User: The target is a phosphopantetheine-binding protein from Acetobacteraceae, or possibly one domain of it: MTEHTPLTRSQMRDDIAKLLRMPAGEIGDDDDLGDLGLDSMRAMALLQRWTEGGLPLDFAEMAERPSLAAWWAAAERAQSKD

The starting design is a 93-residue minibinder: SRFWARVLRRRLRAEDDGEEYSAALFRDRLPGSPDRVRYLFVVSDSRGRIVAAYTYDPATREITELLLDTKSPSLRRLAREVLAEFIAEVEAQ

What is the site like?

Expert: It is a largely helical surface of the target. Met41, Met44, Phe59, Ala60 and Ala63 offer nonpolar contacts, Ser40 offers hydrogen bonds, and Asp35, Asp58 and Glu64 add negative charge. All structures and binding effects here are computed rather than measured, so they may be mistaken.

User: The starting design is the current lead, and its loop residue Ser1 only grazes target Asp32. Does p.Ser1Pro compromise binding?

Expert: No, it is predicted to match the lead. Proline brushes target Asp35 instead, and trading one marginal contact for another probably matters little.

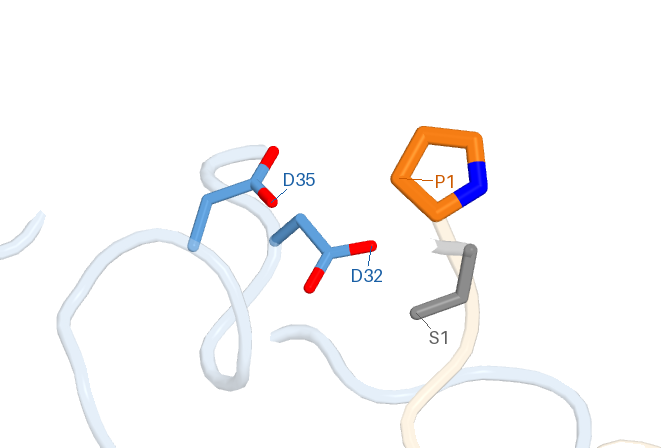
The replacement p.Ser1Pro is shown with the old side chain in gray, the new one in orange, and target Asp32 and Asp35 in blue. Only one of the repeated predictions is pictured each time, with dashes for its possible hydrogen bonds; the text goes by what most predictions agree on, which may be fewer bonds.

User: Binder Leu40, on strand 3, rests against target Ser40 and Phe59. Is the p.Leu40Glu variant worth pursuing?

Expert: No, it is predicted to bind worse. No reliable pose emerges, so its contacts are unknown. A plausible cause is the cost of burying a charge beside the target's aromatic ring.

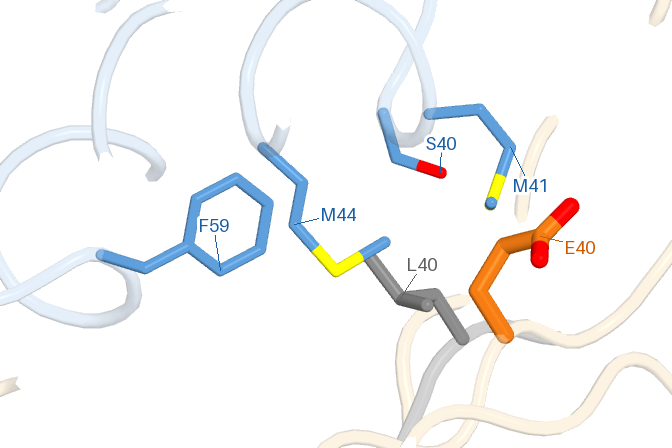
The replacement p.Leu40Glu appears with target Ser40, Met41, Met44 and Phe59.

User: The binder's loop residue Phe3 touches target Gly34, while Trp4, on its first strand, contacts target Ser40, Ala43, Phe59, Ala63, Pro66 and Trp71. What happens to binding with p.Phe3Tyr and p.Trp4Val together?

Expert: Predicted binding is roughly unchanged. The tyrosine makes no lasting contact, the valine meets target Asp39 and Ser40, and binder Leu40 picks up target Met44. These contacts don't readily explain why losing the broad tryptophan ring costs so little.

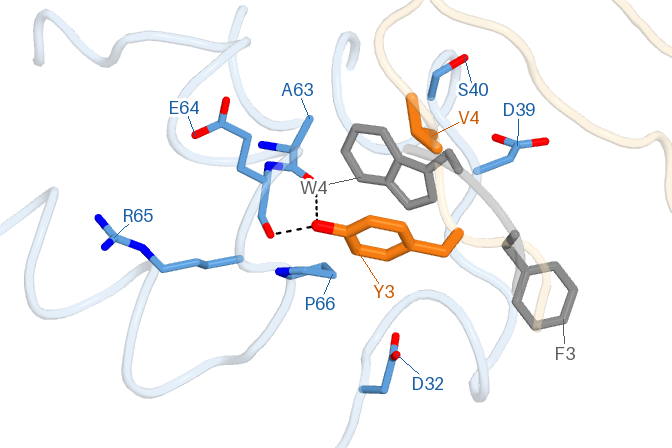
The replacements p.Phe3Tyr and p.Trp4Val appear with target residues including Asp39, Ser40, Ala63 and Pro66.

User: Arg47, in a binder loop, skims target Pro56 and Leu57. Does p.Arg47Lys strengthen or weaken the complex?

Expert: Neither, in the prediction. Lysine just reaches target Pro56, and binder Trp4 loses target Pro66. Keeping the charge at a peripheral position probably makes this a mild change.

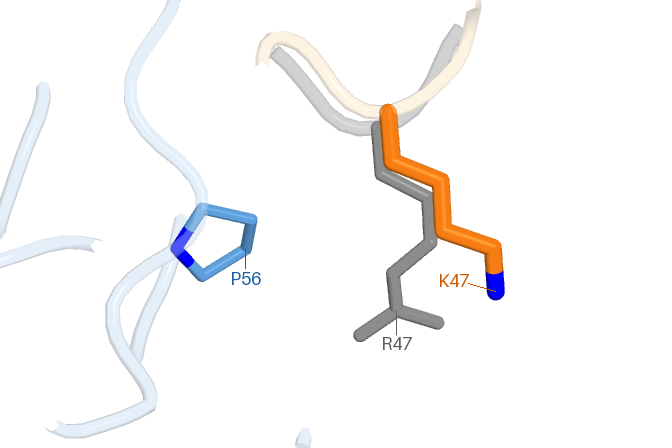
The replacement p.Arg47Lys is shown beside target Pro56.

User: Back at binder Ser1, with its faint contact to target Asp32, does p.Ser1Lys compromise binding?

Expert: No, modelled binding stays level. Lysine lies against target Asp35 but forms no salt bridge, which may be why the opposite charges bring no clear benefit.

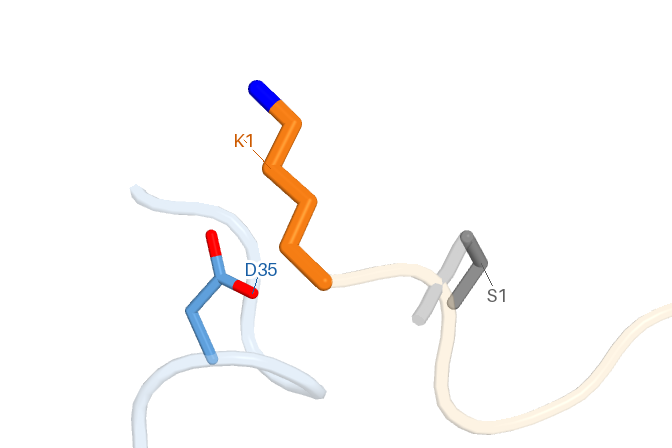
The replacement p.Ser1Lys appears with target Asp35, with the old binder laid onto the new pose.

User: Binder Asp28, on strand 2, sits against target Ser40 and hydrogen-bonds to its backbone and side chain. Is p.Asp28Pro worth pursuing?

Expert: No, weaker binding is expected, and the pose is too uncertain to read. Proline lacks the carboxylate that accepts those bonds, and it may also distort the strand.

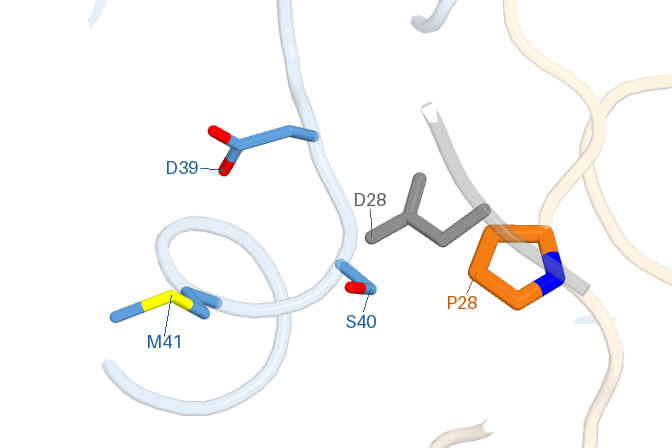
The replacement p.Asp28Pro appears with target Asp39, Ser40 and Met41.

User: Binder Arg9, on strand 1, has no stable contact with the target. What happens if we go with p.Arg9Lys?

Expert: Very little, according to the prediction. Lysine finds no steady partner either and keeps the charge, so the interface presumably sees little difference.

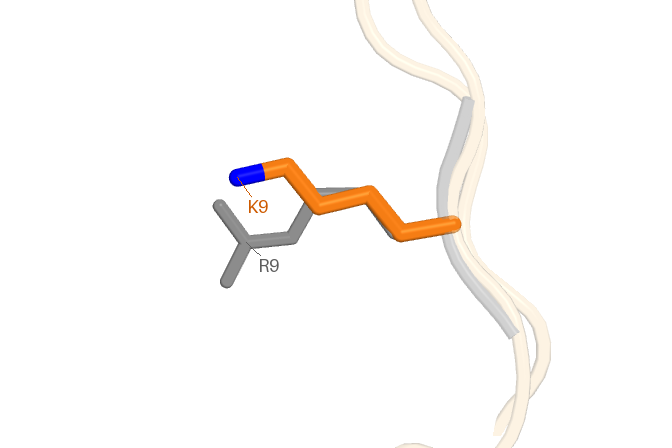
The replacement p.Arg9Lys is shown with the old binder laid onto the new pose and no target residue near enough to draw.

User: Returning to binder Asp28 and its hydrogen bonds with target Ser40, does p.Asp28Tyr strengthen or weaken the complex?

Expert: It weakens the predicted complex and leaves no dependable pose. Tyrosine generally suits strands, so the likely trouble is a bulky ring standing in for a compact hydrogen-bond acceptor.

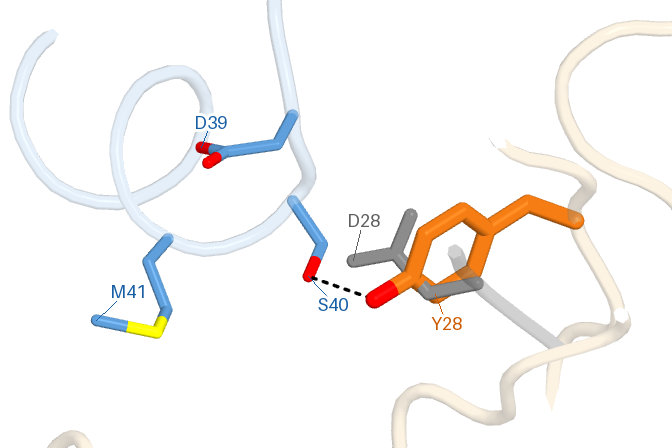
The replacement p.Asp28Tyr appears with target Asp39, Ser40 and Met41.

User: Does p.Asp28Glu, at that same contact with target Ser40, compromise binding?

Expert: No, it is computed to match the lead. Glutamate keeps both hydrogen bonds, although binder Leu66 loses target Met44. The carboxylate seems to matter more than the exact side-chain length. The starting design remains the current lead.

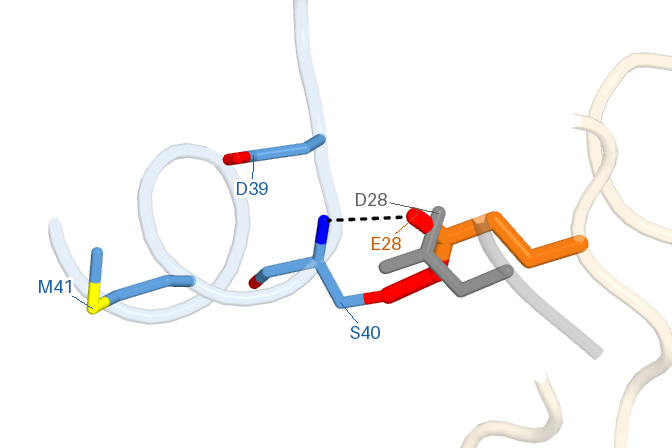
The replacement p.Asp28Glu appears with target Asp39, Ser40 and Met41.

User: Binder Phe26, on strand 2, covers target Phe59, Ala60 and Ala63, and the binder's loop residue Arg49 touches target Thr51. Is a variant with p.Phe26Val and p.Arg49Leu worth pursuing?

Expert: Yes, it is predicted to bind better and becomes the current lead. Valine keeps only target Phe59, while leucine lies along target Thr51 and Glu52. Binder Trp4 gains a hydrogen bond to the backbone of target Leu38, and binder Arg6 and Leu40 reach target Ala60 and Met41, respectively. Binder Ile50 loses target Phe59, and binder Leu66 loses target Met44.

The smaller, strand-favoring valine may let the sheet settle differently against the target, but neither replacement can be credited alone.

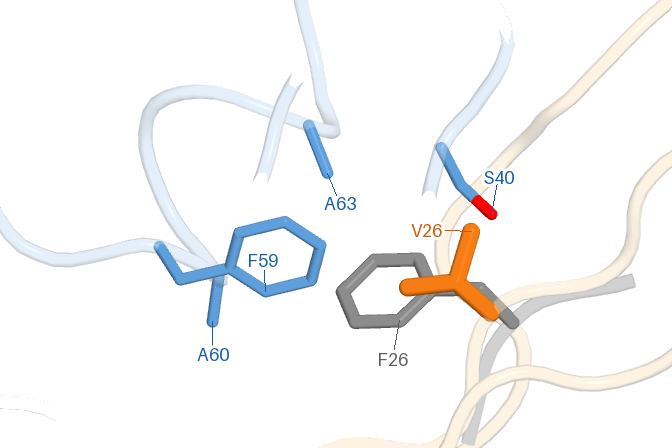
The replacement p.Phe26Val appears with target Ser40, Phe59, Ala60 and Ala63.

User: In this lead's loop, Leu49 touches target Thr51 and Glu52, and its neighbor Ile50 touches target Met44 and Gln48. What happens with p.Leu49Ser plus p.Ile50Pro?

Expert: Expected binding is about the same, so neither is kept. Serine only grazes target Thr51, proline retains both of isoleucine's partners, and binder Arg6 gains a hydrogen bond to the backbone of target Ala60. The gain and loss may offset each other.

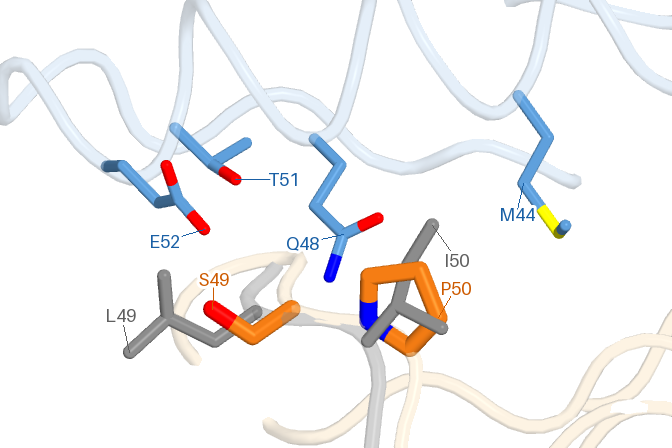
The replacements p.Leu49Ser and p.Ile50Pro appear with target Met44, Gln48, Thr51 and Glu52.

User: Binder Val42, on strand 3, nestles against target Met44 and Phe59. Does p.Val42Met strengthen or weaken the complex?

Expert: It weakens it in the model. Methionine keeps both partners and binder Val7 reaches target Glu64, but binder Trp4 loses its hydrogen bond to target Leu38. Binder Phe3 and Arg6 also lose target Asp35 and Ala60, respectively. The flexible, unbranched side chain may shift how the sheet sits.

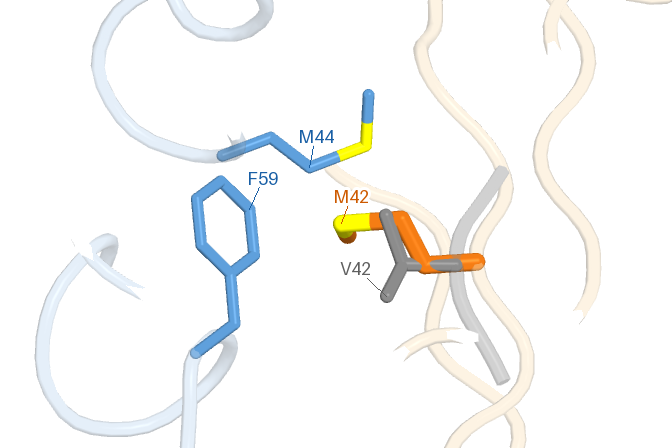
The replacement p.Val42Met appears with target Met44 and Phe59.

User: Binder Arg6, on strand 1, touches target Ala60 and forms a salt bridge with target Glu64. Does p.Arg6Ile compromise binding when paired with p.Val42Tyr, at the position facing target Met44 and Phe59?

Expert: No, the pair is predicted to match the lead, which stays as it is. Isoleucine contacts target Ala60 and Ala63. Tyrosine meets target Phe59 and hydrogen-bonds to the backbone of target Ala60. Binder Trp4 gains target Phe59 as binder Val26 loses it. A large residue can apparently fit at binder position 42, though one replacement could be masking the other's cost.

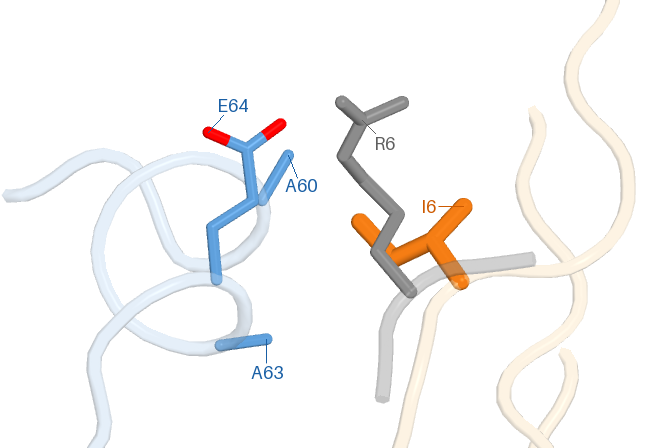
The replacement p.Arg6Ile appears with target Ala60, Ala63 and Glu64.

User: The binder's loop residue Phe3 now lies against target Gly34 and Asp35. Is p.Phe3Gly worth pursuing?

Expert: Yes, predicted binding improves, making this the current lead. Glycine hardly touches those residues. Binder Val7 and Arg9 gain contact with target Glu64, while binder Arg6 loses target Ala60 and Glu64, salt bridge included. Removing a ring from an acidic edge and loosening the backbone may let strand 1 reposition.

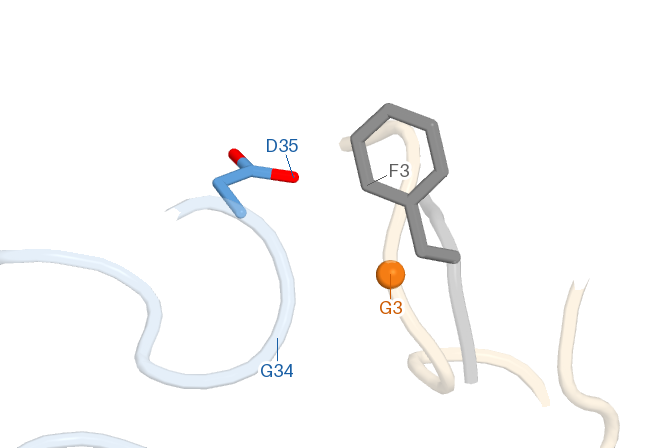
The replacement p.Phe3Gly appears with target Gly34 and Asp35.

User: Binder Ala24, on strand 2, touches target Ala60. What happens if we go with p.Ala24Ile?

Expert: Computed binding gets weaker. Isoleucine adds target Phe59, binder Leu40 and Thr55 gain target Phe59 and Met41, respectively, and binder Arg6 regains its salt bridge. However, binder Arg9 loses target Ala60 and a salt bridge to target Asp58, and binder Val7 loses target Glu64. The extra bulk probably disturbs a close fit despite the new contacts.

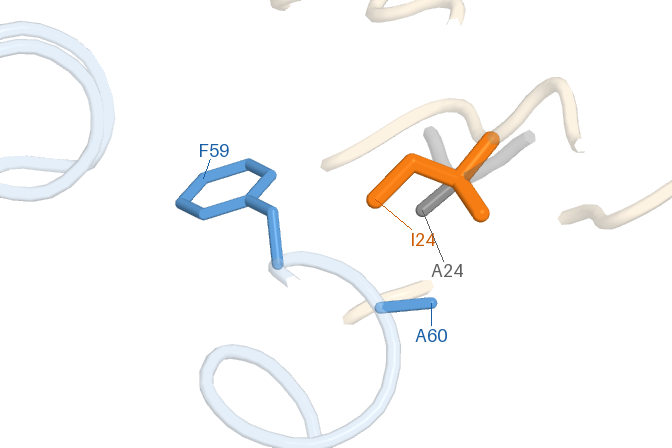
The replacement p.Ala24Ile appears with target Phe59 and Ala60.

User: In the current lead, Arg6 has no persistent target contact. Does p.Arg6Val strengthen or weaken the complex?

Expert: It is predicted to strengthen it, and the replacement is carried forward. Valine settles against target Ala63 and Glu64, and binder Arg2 gains a salt bridge to target Asp35. Binder Trp4 and Val7 lose target Trp71 and Glu64, respectively. A short nonpolar side chain likely fits this helix face better than an unengaged arginine.

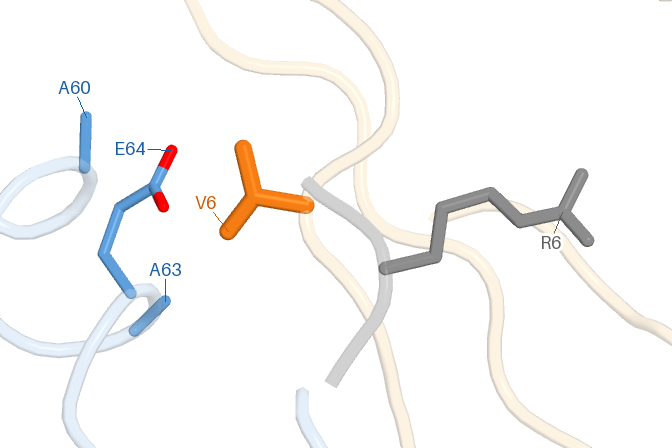
The replacement p.Arg6Val appears with target Ala60, Ala63 and Glu64.

User: Binder Asp28 still hydrogen-bonds to target Ser40. Does p.Asp28Ala compromise binding relative to the current lead?

Expert: Yes, in the prediction it does. Alanine scarcely reaches target Ser40 and makes neither hydrogen bond. Binder Val26 also loses that serine and binder Arg2 loses its salt bridge, though binder Trp4 gains target Gly34. Since alanine adds no bulk, the missing carboxylate is the likely cause.

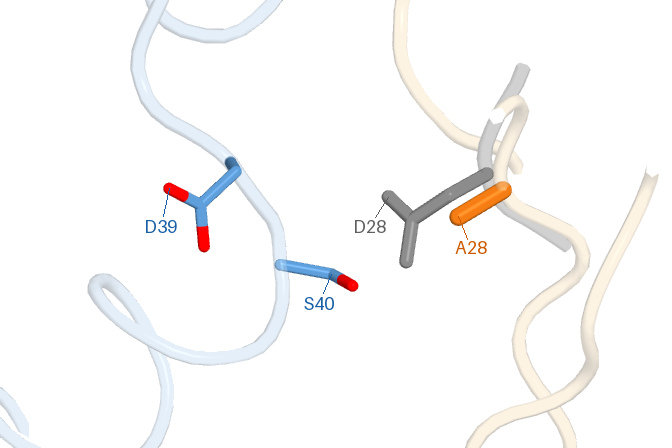
The replacement p.Asp28Ala appears with target Asp39 and Ser40.

User: Which design comes out best overall?

Expert: The one carrying p.Phe3Gly, p.Arg6Val, p.Phe26Val and p.Arg49Leu. It is predicted to bind far better than the start, with a confidently modelled interface.

Its sequence is: SRGWAVVLRRRLRAEDDGEEYSAALVRDRLPGSPDRVRYLFVVSDSRGLIVAAYTYDPATREITELLLDTKSPSLRRLAREVLAEFIAEVEAQ

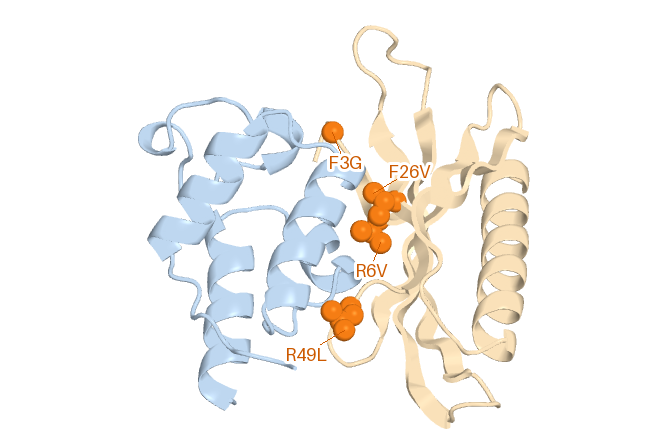
The whole final complex shows the target in pale blue and the binder in pale orange, with side chains that differ from the start as orange spheres.

User: So what does this target want from a binder?

Expert: The predictions favor a carboxylate at binder position 28, either aspartate or glutamate, to hydrogen-bond with target Ser40. Beside it they favor a nonpolar face, with binder Val26, Leu40, Val42 and Ile50 covering target Met41, Met44 and Phe59. Compact side chains, binder Ala24 and Val6, suit the helix bearing target Ala60 and Ala63, and glycine is preferred to phenylalanine at binder position 3.

At the edges, binder Arg2 and Arg9 pair with target Asp35 and Glu64. Binder Trp4 and Leu49 add packing, although each can be exchanged within a double replacement at little predicted cost.

The predictions argue against removing the carboxylate at binder position 28, or placing glutamate at 40, isoleucine at 24 or methionine at 42.